Biochemist: The target is an ankyrin from Bacteroidota: MNRKKFIYGSLIGLSAGIALPTYFISTSKNEQFDSASGKPDQLDIKLIKDFIIAGHSKLELVKEMLNEHPNLIYTSYDWGNGDYEQAIEGAAHLGNKEIVTYFISKGARPNLFTLAMLGQTNLVKATIETYPELLFAKGAHGLSLLHHAQVGESKELEDYLIQKGLTKRVIKIR

The starting minibinder is: SNAEVYRRFYDVMIAQMRRGEPDDEELVELIEELKDEMSPRQLAAAREMAEKVKEMGDEDDFPIPYFGLLSDLEVVFSE

Modelled complex:
Amino acid sequence: MNRKKFIYGSLIGLSAGIALPTYFISTSKNEQFDSASGKPDQLDIKLIKDFIIAGHSKLELVKEMLNEHPNLIYTSYDWGNGDYEQAIEGAAHLGNKEIVTYFISKGARPNLFTLAMLGQTNLVKATIETYPELLFAKGAHGLSLLHHAQVGESKELEDYLIQKGLTKRVIKIR
Amino acid sequence: SNAEVYRRFYDVMIAQMRRGEPDDEELVELIEELKDEMSPRQLAAAREMAEKVKEMGDEDDFPIPYFGLLSDLEVVFSE
């Protein structure tokens, strides 16, 4: 059976004797959930991809998508070959501090690369000095910590990373 | 220097990604400005990059293809 044929709006099929919250009625215009299991469907993979792309530079679209689907804030997309990206990483590796701070206000979880773009030099240094293998870690698309320090305009962190031997902005996935 | 020339392309392409639109004409203008500072191999790579940007359409998931283009260009300017 095609999942698209399960109407989310068919609240009549829910368990008898359970009062349906108004928001189920409001959100039921798409596909029916099997409420006997108590679990909503996963977010659509194309919706996730579109959100990750929007998160790079399109703040108003991000706001609209999060208003409709708040749980997009927790998603990541697998571009293949080990290239995983959260939406906040897209904003971060473009140095878009407004979008990054908006994502954090909505509960996004900055990673080491986001912290580097934000100029959090002490946190990044402490991490590298504890786990030296992370100096050459690849962010989304192979983007290094040096790239993030540069687009975030953090000269202190940039100088530290160069001194430690990181000189490439993009590390090929091969 | 090679690093300074590459950084010019890097900065322009980052700005294009920030505003959400590829712009091959801006890259062609930059190539013409910098052509006397590039080797023939570097110039050919920069022109090939601009052609790939020109050929981008809605199906290419902009800005994602730019990161491969920047990586390929950085390799050529690191030699």
């Amino acid at each position: 059976m095609n999942r698209k044929k399960f109407i989310y709006g068919s609240l009549i099929g829910l368990s008898a004797g359970i009062a349906l919250p108004t928001y189920f009625i409001s959100t039921s215009k798409n596909e029916q959930f099997d409420s006997a299991s108590g679990k909503p469907d996963q977010l659509d993979i194309k919706l996730i991809k579109d959100f990750i792309i929007a998160g790079h530079s399109k703040l108003e679209l991000v706001k609209e998508m999060l208003n409709e689907h708040p749980n997009l804030i927790y998603t990541s997309y697998d571009w293949g070959n080990g290239d995983y990206e959260q939406a906040i990483e897209g904003a971060a590796h473009l140095g878009n501090k407004e979008i990054v701070t908006y994502f954090i206000s909505k509960g996004a979880r900055p990673n080491l690369f986001t912290l580097a773009m934000l100029g959090q030099t002490n946190l990044v240094k402490a991490t590298i000095e504890t786990y030296p293998e992370l100096l050459f870690a690849k962010g989304a698309h192979g983007l290094s910590l040096l790239h993030h320090a540069q687009v975030g305009e953090s000269k202190e962190l940039e100088d530290y990373l160069i001194q430690k031997g990181l000189t490439k902005r993009v590390i090929k996935i091969r | 220097s090679n690093a300074e020339v590459y950084r010019r392309f890097y900065d322009v392409m980052i700005a294009q990604m920030r505003r959400g639109e590829p712009d091959d004409e801006e890259l062609v203008e930059l190539i013409e400005e910098l052509k006397d500072e590039m080797s023939p191999r570097q110039l050919a790579a920069a022109r090939e990059m601009a052609e790939k940007v020109k050929e981008m359409g809605d199906e290419d998931d902009f800005p994602i293809p730019y990161f491969g283009l920047l990586s390929d260009l950085e390799v050529v300017f690191s030699e």

Structural biologist: Every complex here is a model, and every binding outcome is a prediction rather than a measurement.

Biochemist: Take histidine in place of the binder's Arg18, which lies in helix 1, packing against the target's Leu94 and hydrogen-bonding to its backbone. Is that enhancing, neutral or detrimental?

Structural biologist: Strongly detrimental, by prediction. The variant has no reliably modelled position on the target, so its contacts cannot tell us why. We keep the starting design.

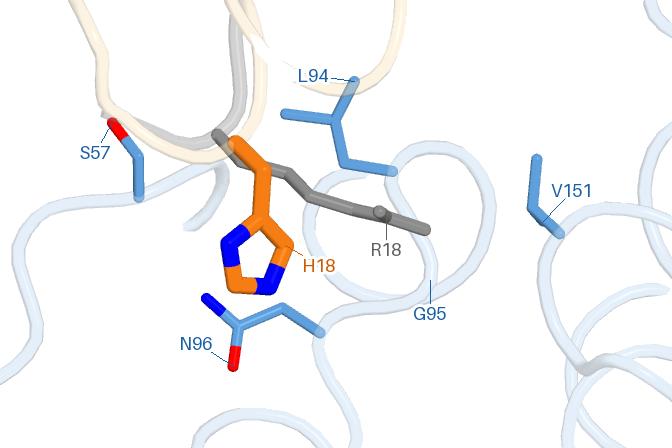
Histidine in place of Arg18 near the target's Leu94 and Asn96, with the old side chain gray, the new one orange and target residues blue. Here and below, any dashes link polar atoms that lie close in one sampled model; the text counts only contacts that most of the models share.

Biochemist: Next, proline in place of Asp61 and tyrosine in place of Pro63. Asp61, in a loop, touches the target's Ile53 and forms a salt bridge with Lys49; Pro63, in helix 4, touches its His56. What is the outcome?

Structural biologist: Improved predicted binding, making this the working design. The binder shifts: Pro61 meets the target's Ile53 and Trp79, Tyr63 meets His56, Trp79 and His141, and the binder's Phe67 reaches His147. Broader ring packing probably outweighs the lost salt bridge, though neither mutation can be credited alone.

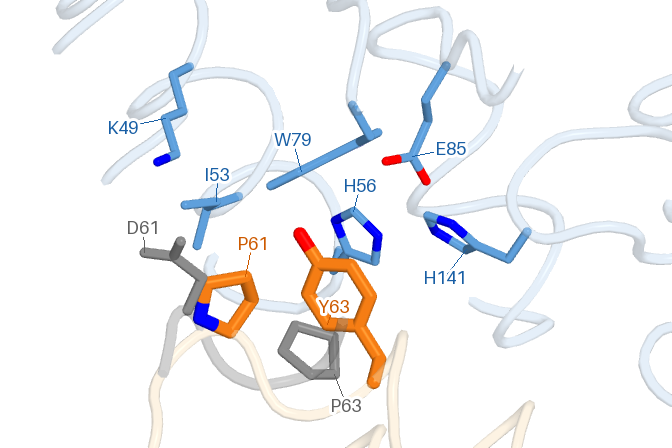
Proline in place of Asp61 and tyrosine in place of Pro63, near the target's Ile53, His56 and Trp79.

Biochemist: Does phenylalanine in place of Tyr6, with asparagine in place of Glu74, favour binding? Both old residues meet the target's Arg169, Tyr6 by packing from helix 1, Glu74 through a salt bridge from helix 4.

Structural biologist: The pair is predicted to disfavour it heavily and is dropped. Phe6 has no lasting target contact, and Asn74 hydrogen-bonds to the target's Val170 backbone. The binder's Tyr10 and Ile14 stop packing on His147 and Val151, so the interface may loosen more widely.

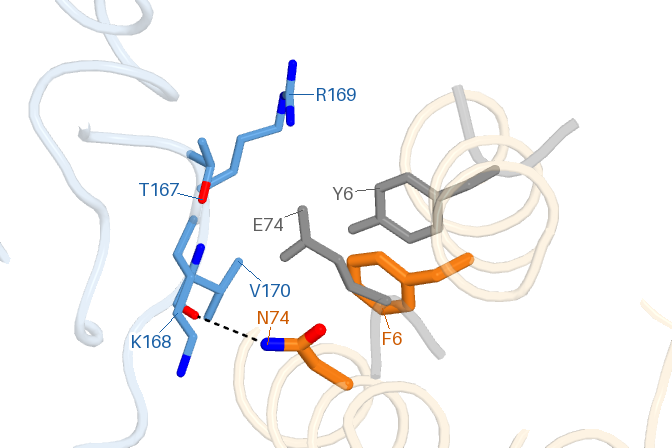
Phenylalanine in place of Tyr6 and asparagine in place of Glu74, near the target's Arg169 and Val170.

Biochemist: How would you classify arginine in place of Tyr10 with glutamate in place of Ser71? Tyr10, in helix 1, packs on the target's Arg169 and His147, hydrogen-bonding to the latter. Ser71, in helix 4, touches its Val170.

Structural biologist: Very detrimental in the model, so neither stays. Arg10 hydrogen-bonds to the target's Gln150, and Glu71 adds a salt bridge with Lys172. But a ring has given way to a positive charge beside the target's Arg169, which may cost more than those bonds return.

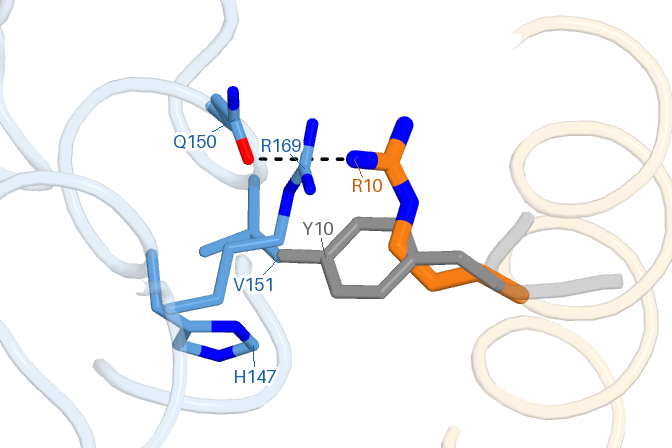
Arginine in place of Tyr10, near the target's His147, Gln150 and Arg169.

Biochemist: Characterise tyrosine in place of Phe67, whose ring in helix 4 sits against the target's His93, His141, Leu143 and His147.

Structural biologist: Predicted binding improves, and this becomes the working design. Tyr67 keeps that packing and hydrogen-bonds to both the side chain and backbone of the target's His93. The added hydroxyl seems to find polar partners without sacrificing the ring's fit.

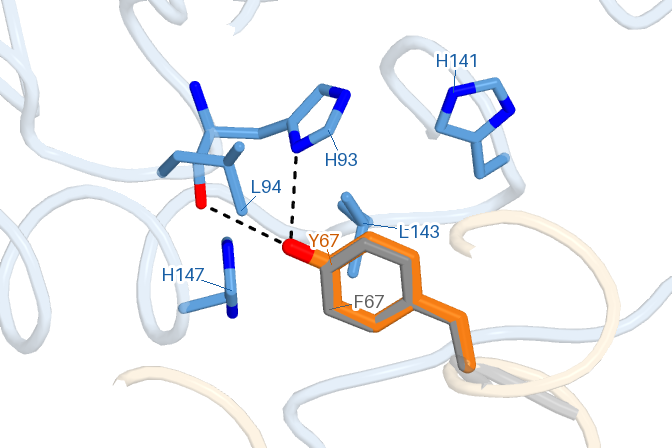
Tyrosine in place of Phe67, among the target's His93, His141, Leu143 and His147.

Biochemist: Is binding favoured by alanine in place of Tyr6 and leucine in place of Ile64? Tyr6 touches the target's Arg169, and Ile64, in helix 4, its Trp79 and His141.

Structural biologist: It is predicted to be disfavoured, so we keep neither. Leu64 has the same partners, but Ala6 makes no persistent target contact. The binder's Arg18 and Glu74 also lose their packing on Leu94 and Lys168, suggesting a disturbance beyond the mutated sites.

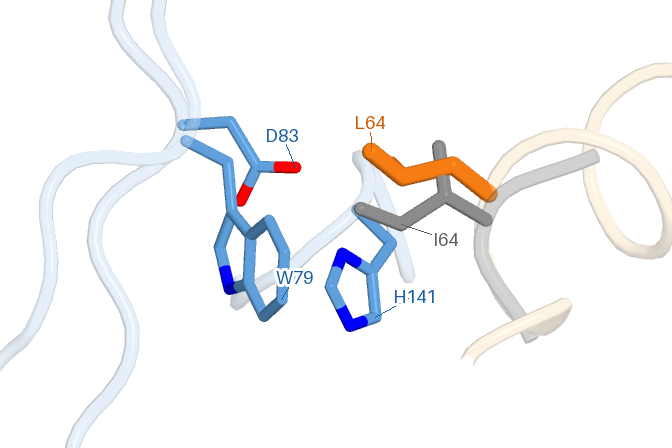
Leucine in place of Ile64, near the target's Trp79 and His141.

Biochemist: And leucine in place of both Tyr6 and Ile64, starting from those same contacts: enhancing, neutral or detrimental?

Structural biologist: Enhancing, by prediction, and both enter the working design. Leu64 again meets the target's Trp79 and His141. The binder's Arg7 gains a hydrogen bond to the Gln150 backbone and its Ile14 reaches Leu94, while its Tyr10 leaves His147. Only position 6 differs from the previous variant, yet Leu6 has no stable target contact either. Its greater bulk may help seat helix 1 indirectly.

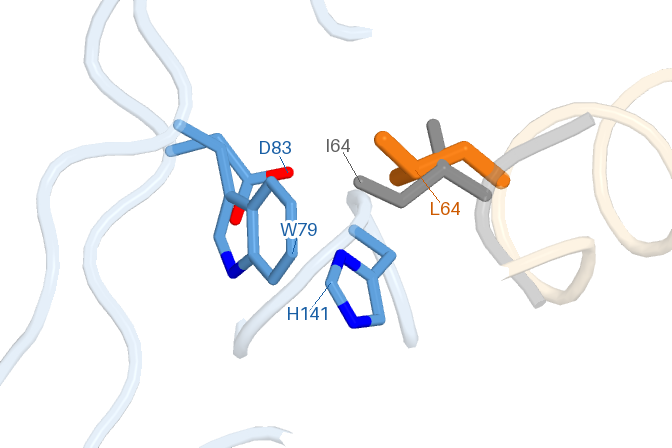
Leucine in place of Ile64, beside the target's Trp79, Asp83 and His141.

Biochemist: What comes of leucine in place of Tyr10, which now packs just on the target's Arg169?

Structural biologist: Badly impaired predicted binding, so it is dropped. Leu10 still touches Arg169. The binder's Leu64 loses the target's Trp79, and its Glu74 trades Lys168 packing and an Arg169 backbone bond for a salt bridge with Arg169. A flat ring probably suits arginine's flat, charged end better than a branched chain does.

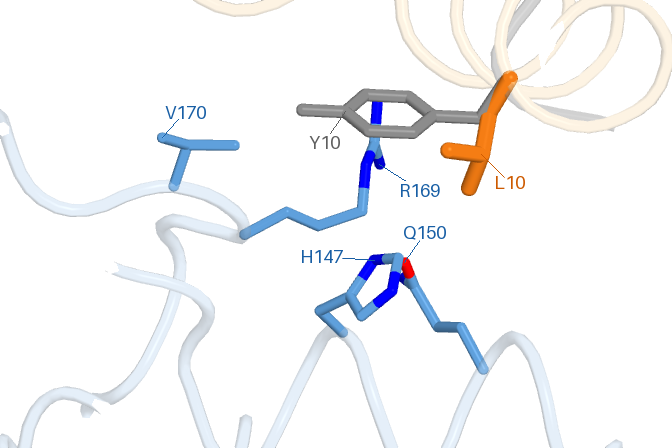
Leucine in place of Tyr10, near the target's Arg169 and Val170.

Biochemist: Does valine in place of Leu64, against the target's Trp79 and His141, favour or disfavour binding?

Structural biologist: Neither, in the model, and Leu64 stays. The shorter valine keeps His141 but loses Trp79, suggesting that this residue's contact with Trp79 is dispensable.

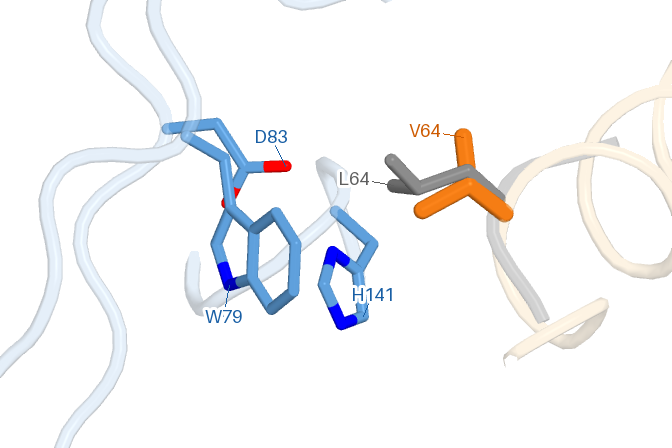
Valine in place of Leu64, near the target's Trp79 and His141.

Biochemist: Classify lysine in place of both Arg7 and Tyr67. Arg7, in helix 1, bonds to the target's Gln150 backbone and pairs with Glu158, though it lies near Arg169. Tyr67 bonds to the target's His93 and packs among the histidines, Leu143 and Val170.

Structural biologist: Severely detrimental, by prediction; we keep neither. Lys7 only grazes the target's Arg169. Lys67 forms a salt bridge with Asp83 but keeps only His141 of the old partners. Either loss could be responsible.

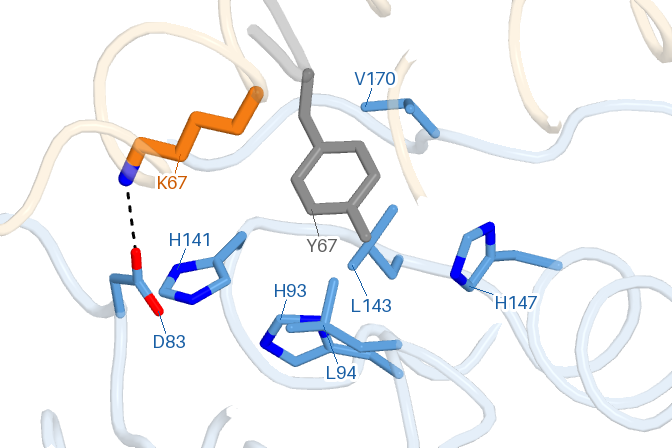
Lysine in place of Tyr67, near the target's Asp83, His93 and His141.

Biochemist: How does binding respond to phenylalanine in place of Leu64, again at the target's Trp79 and His141?

Structural biologist: It is predicted to be essentially unchanged, so leucine remains. Phe64 touches the same partners. This site apparently accepts hydrophobic side chains of various sizes.

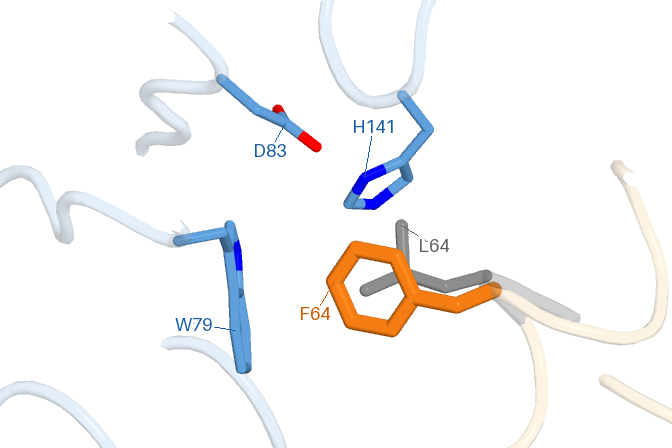
Phenylalanine in place of Leu64, near the target's Trp79 and His141.

Biochemist: Does lysine in place of Arg18, with glutamine in place of Glu74, favour binding? Arg18 bonds to the target's Ser57 and Leu94 backbone and packs on Leu94. Glu74 touches its Lys168 and bonds to the Arg169 backbone.

Structural biologist: The pair is expected neither to help nor to hurt, and is not kept. Lys18 retains only the packing. Gln74 keeps glutamate's contacts and adds a bond to the target's Val170 backbone, while the binder's Asp72 pairs with Lys172. Gains and losses may cancel.

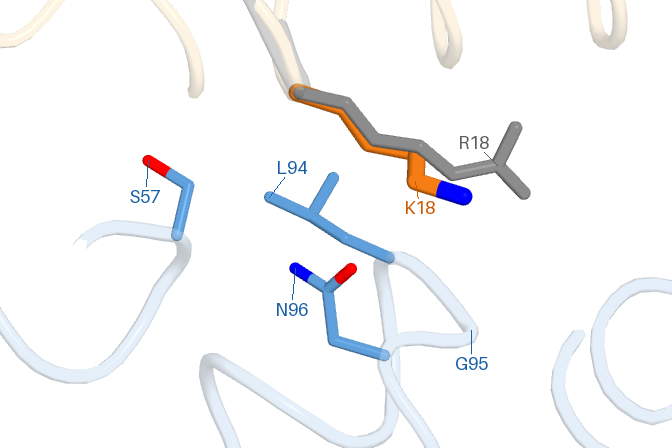
Lysine in place of Arg18, near the target's Ser57 and Leu94, with the old binder laid onto the new pose.

Biochemist: How would you class aspartate in place of Arg18 alone, at the same Ser57 and Leu94 site?

Structural biologist: Neutral in the model, so Arg18 stays. Asp18 loses the target's Leu94, keeps its own backbone's bond to Ser57 and hydrogen-bonds to Asn96. Positive charge seems unnecessary here, which leaves histidine's result in the starting design unexplained.

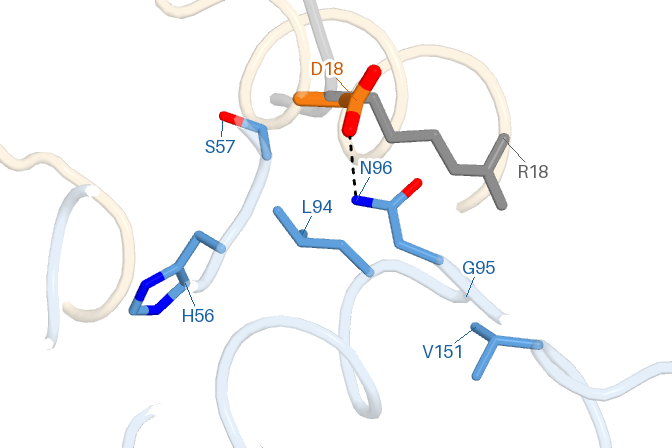
Aspartate in place of Arg18, near the target's Ser57, Leu94 and Asn96.

Biochemist: Characterise histidine in place of Tyr67 with leucine in place of Ser71. Tyr67 is bonded to the target's His93 within the histidine cluster, and Ser71 touches its Val170.

Structural biologist: Predicted binding is greatly impaired, and both are dropped. Leu71 still touches Val170. His67 packs on the target's His93, His141 and Leu143, but loses the hydrogen bonds, His147 and Val170. The smaller ring may lack the reach, though leucine could share the blame.

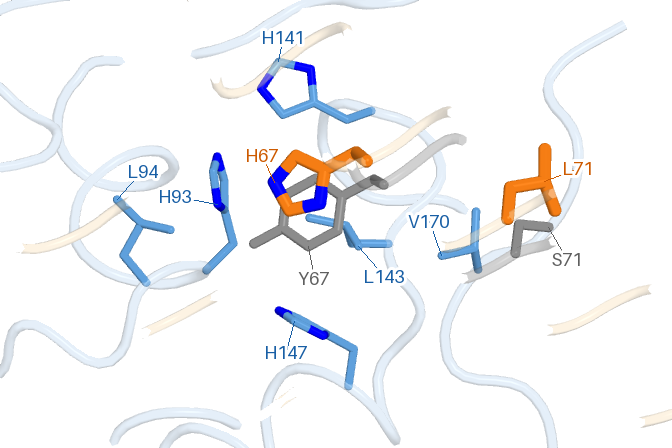
Histidine in place of Tyr67 and leucine in place of Ser71, near the target's His93, Leu143 and Val170.

Biochemist: Would isoleucine in place of Arg7 and proline in place of Tyr67 favour binding? The old residues hold the target's Gln150 and Glu158, and its histidine cluster, respectively.

Structural biologist: They are predicted to disfavour it sharply and are not kept. No dependable binding arrangement emerges. Isoleucine cannot make arginine's polar bonds, and proline may distort helix 4, but both explanations are inferences.

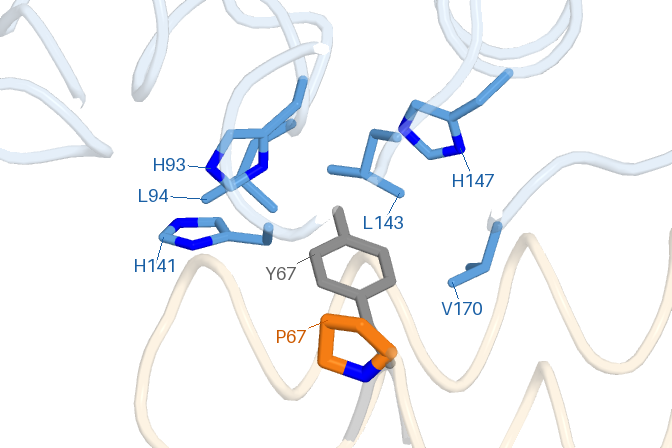
Proline in place of Tyr67, near the target's His93 and His141, with the variant laid onto the earlier design's pose.

Biochemist: Classify glutamate in place of Tyr67 with tryptophan in place of Ser71, again at the target's histidine cluster and Val170.

Structural biologist: Highly detrimental, by prediction, so the working design stands. Trp71 packs on the target's Val170 and Lys172. Glu67 keeps only His141 and lies near the negative Asp83. Lost ring packing and charge repulsion are plausible causes, although tryptophan's part is unknown.

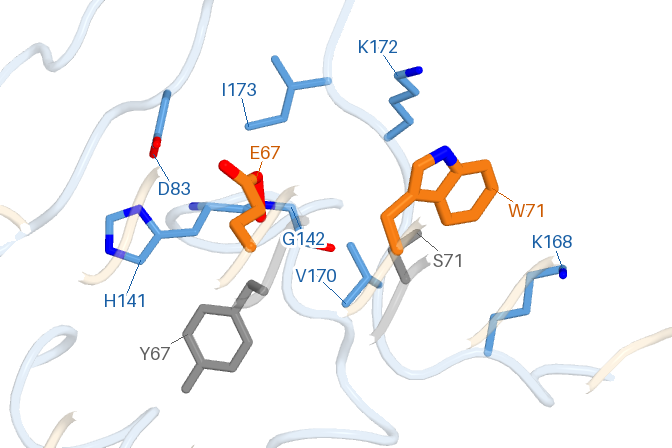
Glutamate in place of Tyr67 and tryptophan in place of Ser71, near the target's Asp83, His141 and Val170.

Biochemist: What is the outcome of phenylalanine in place of Tyr10, against the target's Arg169?

Structural biologist: Improved predicted binding, and the mutation is kept. Phe10 packs on the target's Arg169 and Val170, and the binder's Glu74 gains packing on Arg169. The ring seems to be what matters; tyrosine's hydroxyl had already lost its partner, His147.

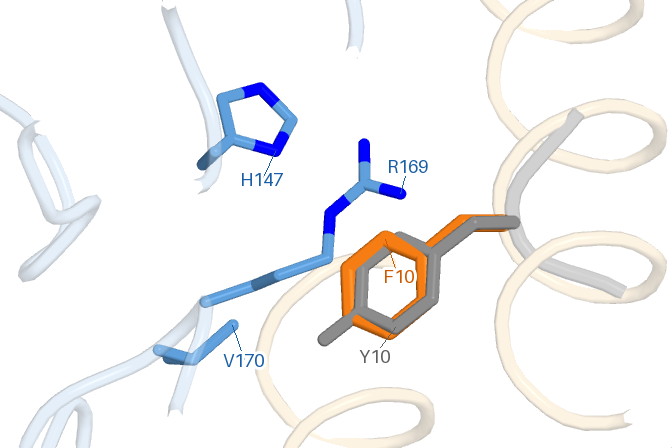
Phenylalanine in place of Tyr10, near the target's Arg169 and Val170.

Biochemist: Which design is best overall?

Structural biologist: That one, carrying Leu6, Phe10, Pro61, Tyr63, Leu64 and Tyr67. It is predicted to bind far better than the start, with a confidently modelled interface: SNAEVLRRFFDVMIAQMRRGEPDDEELVELIEELKDEMSPRQLAAAREMAEKVKEMGDEDPFYLPYYGLLSDLEVVFSE

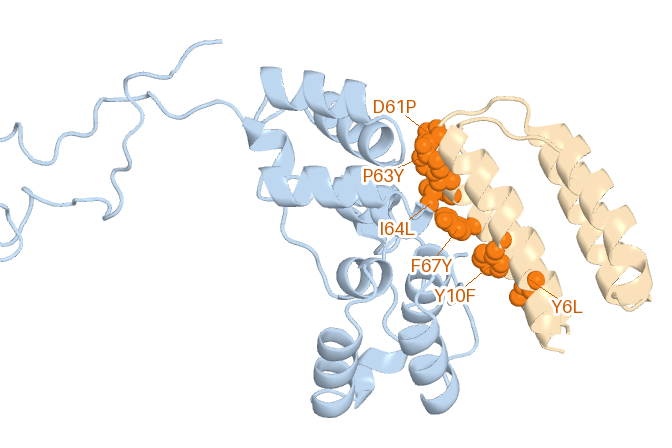
The whole final complex, with the target pale blue, the binder pale orange and side chains that differ from the start as orange spheres.

Biochemist: So what does this target want from a binder?

Structural biologist: The predictions favour well-placed rings: tyrosine at binder position 67, bonding to the target's His93 amid His141, Leu143 and His147, and phenylalanine at 10, against Arg169 and Val170. They also favour Pro61 and Tyr63 together, along the target's Ile53, Trp79 and His56, and leucine over alanine at 6.

Position 64 accepts several hydrophobic residues, and 18 tolerates lysine or aspartate, though histidine fared badly. The binder's Ile14 and Met17 pack on the target's Leu94, and its Glu74, or a glutamine there, bonds to the Arg169 backbone.

The models argue against non-aromatic residues at 10 and against charge, histidine or proline at 67. Arg7, which meets the target's Gln150 and Glu158, and the small Ser71 seem worth keeping. However, those replacements at 67 and all those at 7 and 71 came in pairs, so their separate costs are uncertain.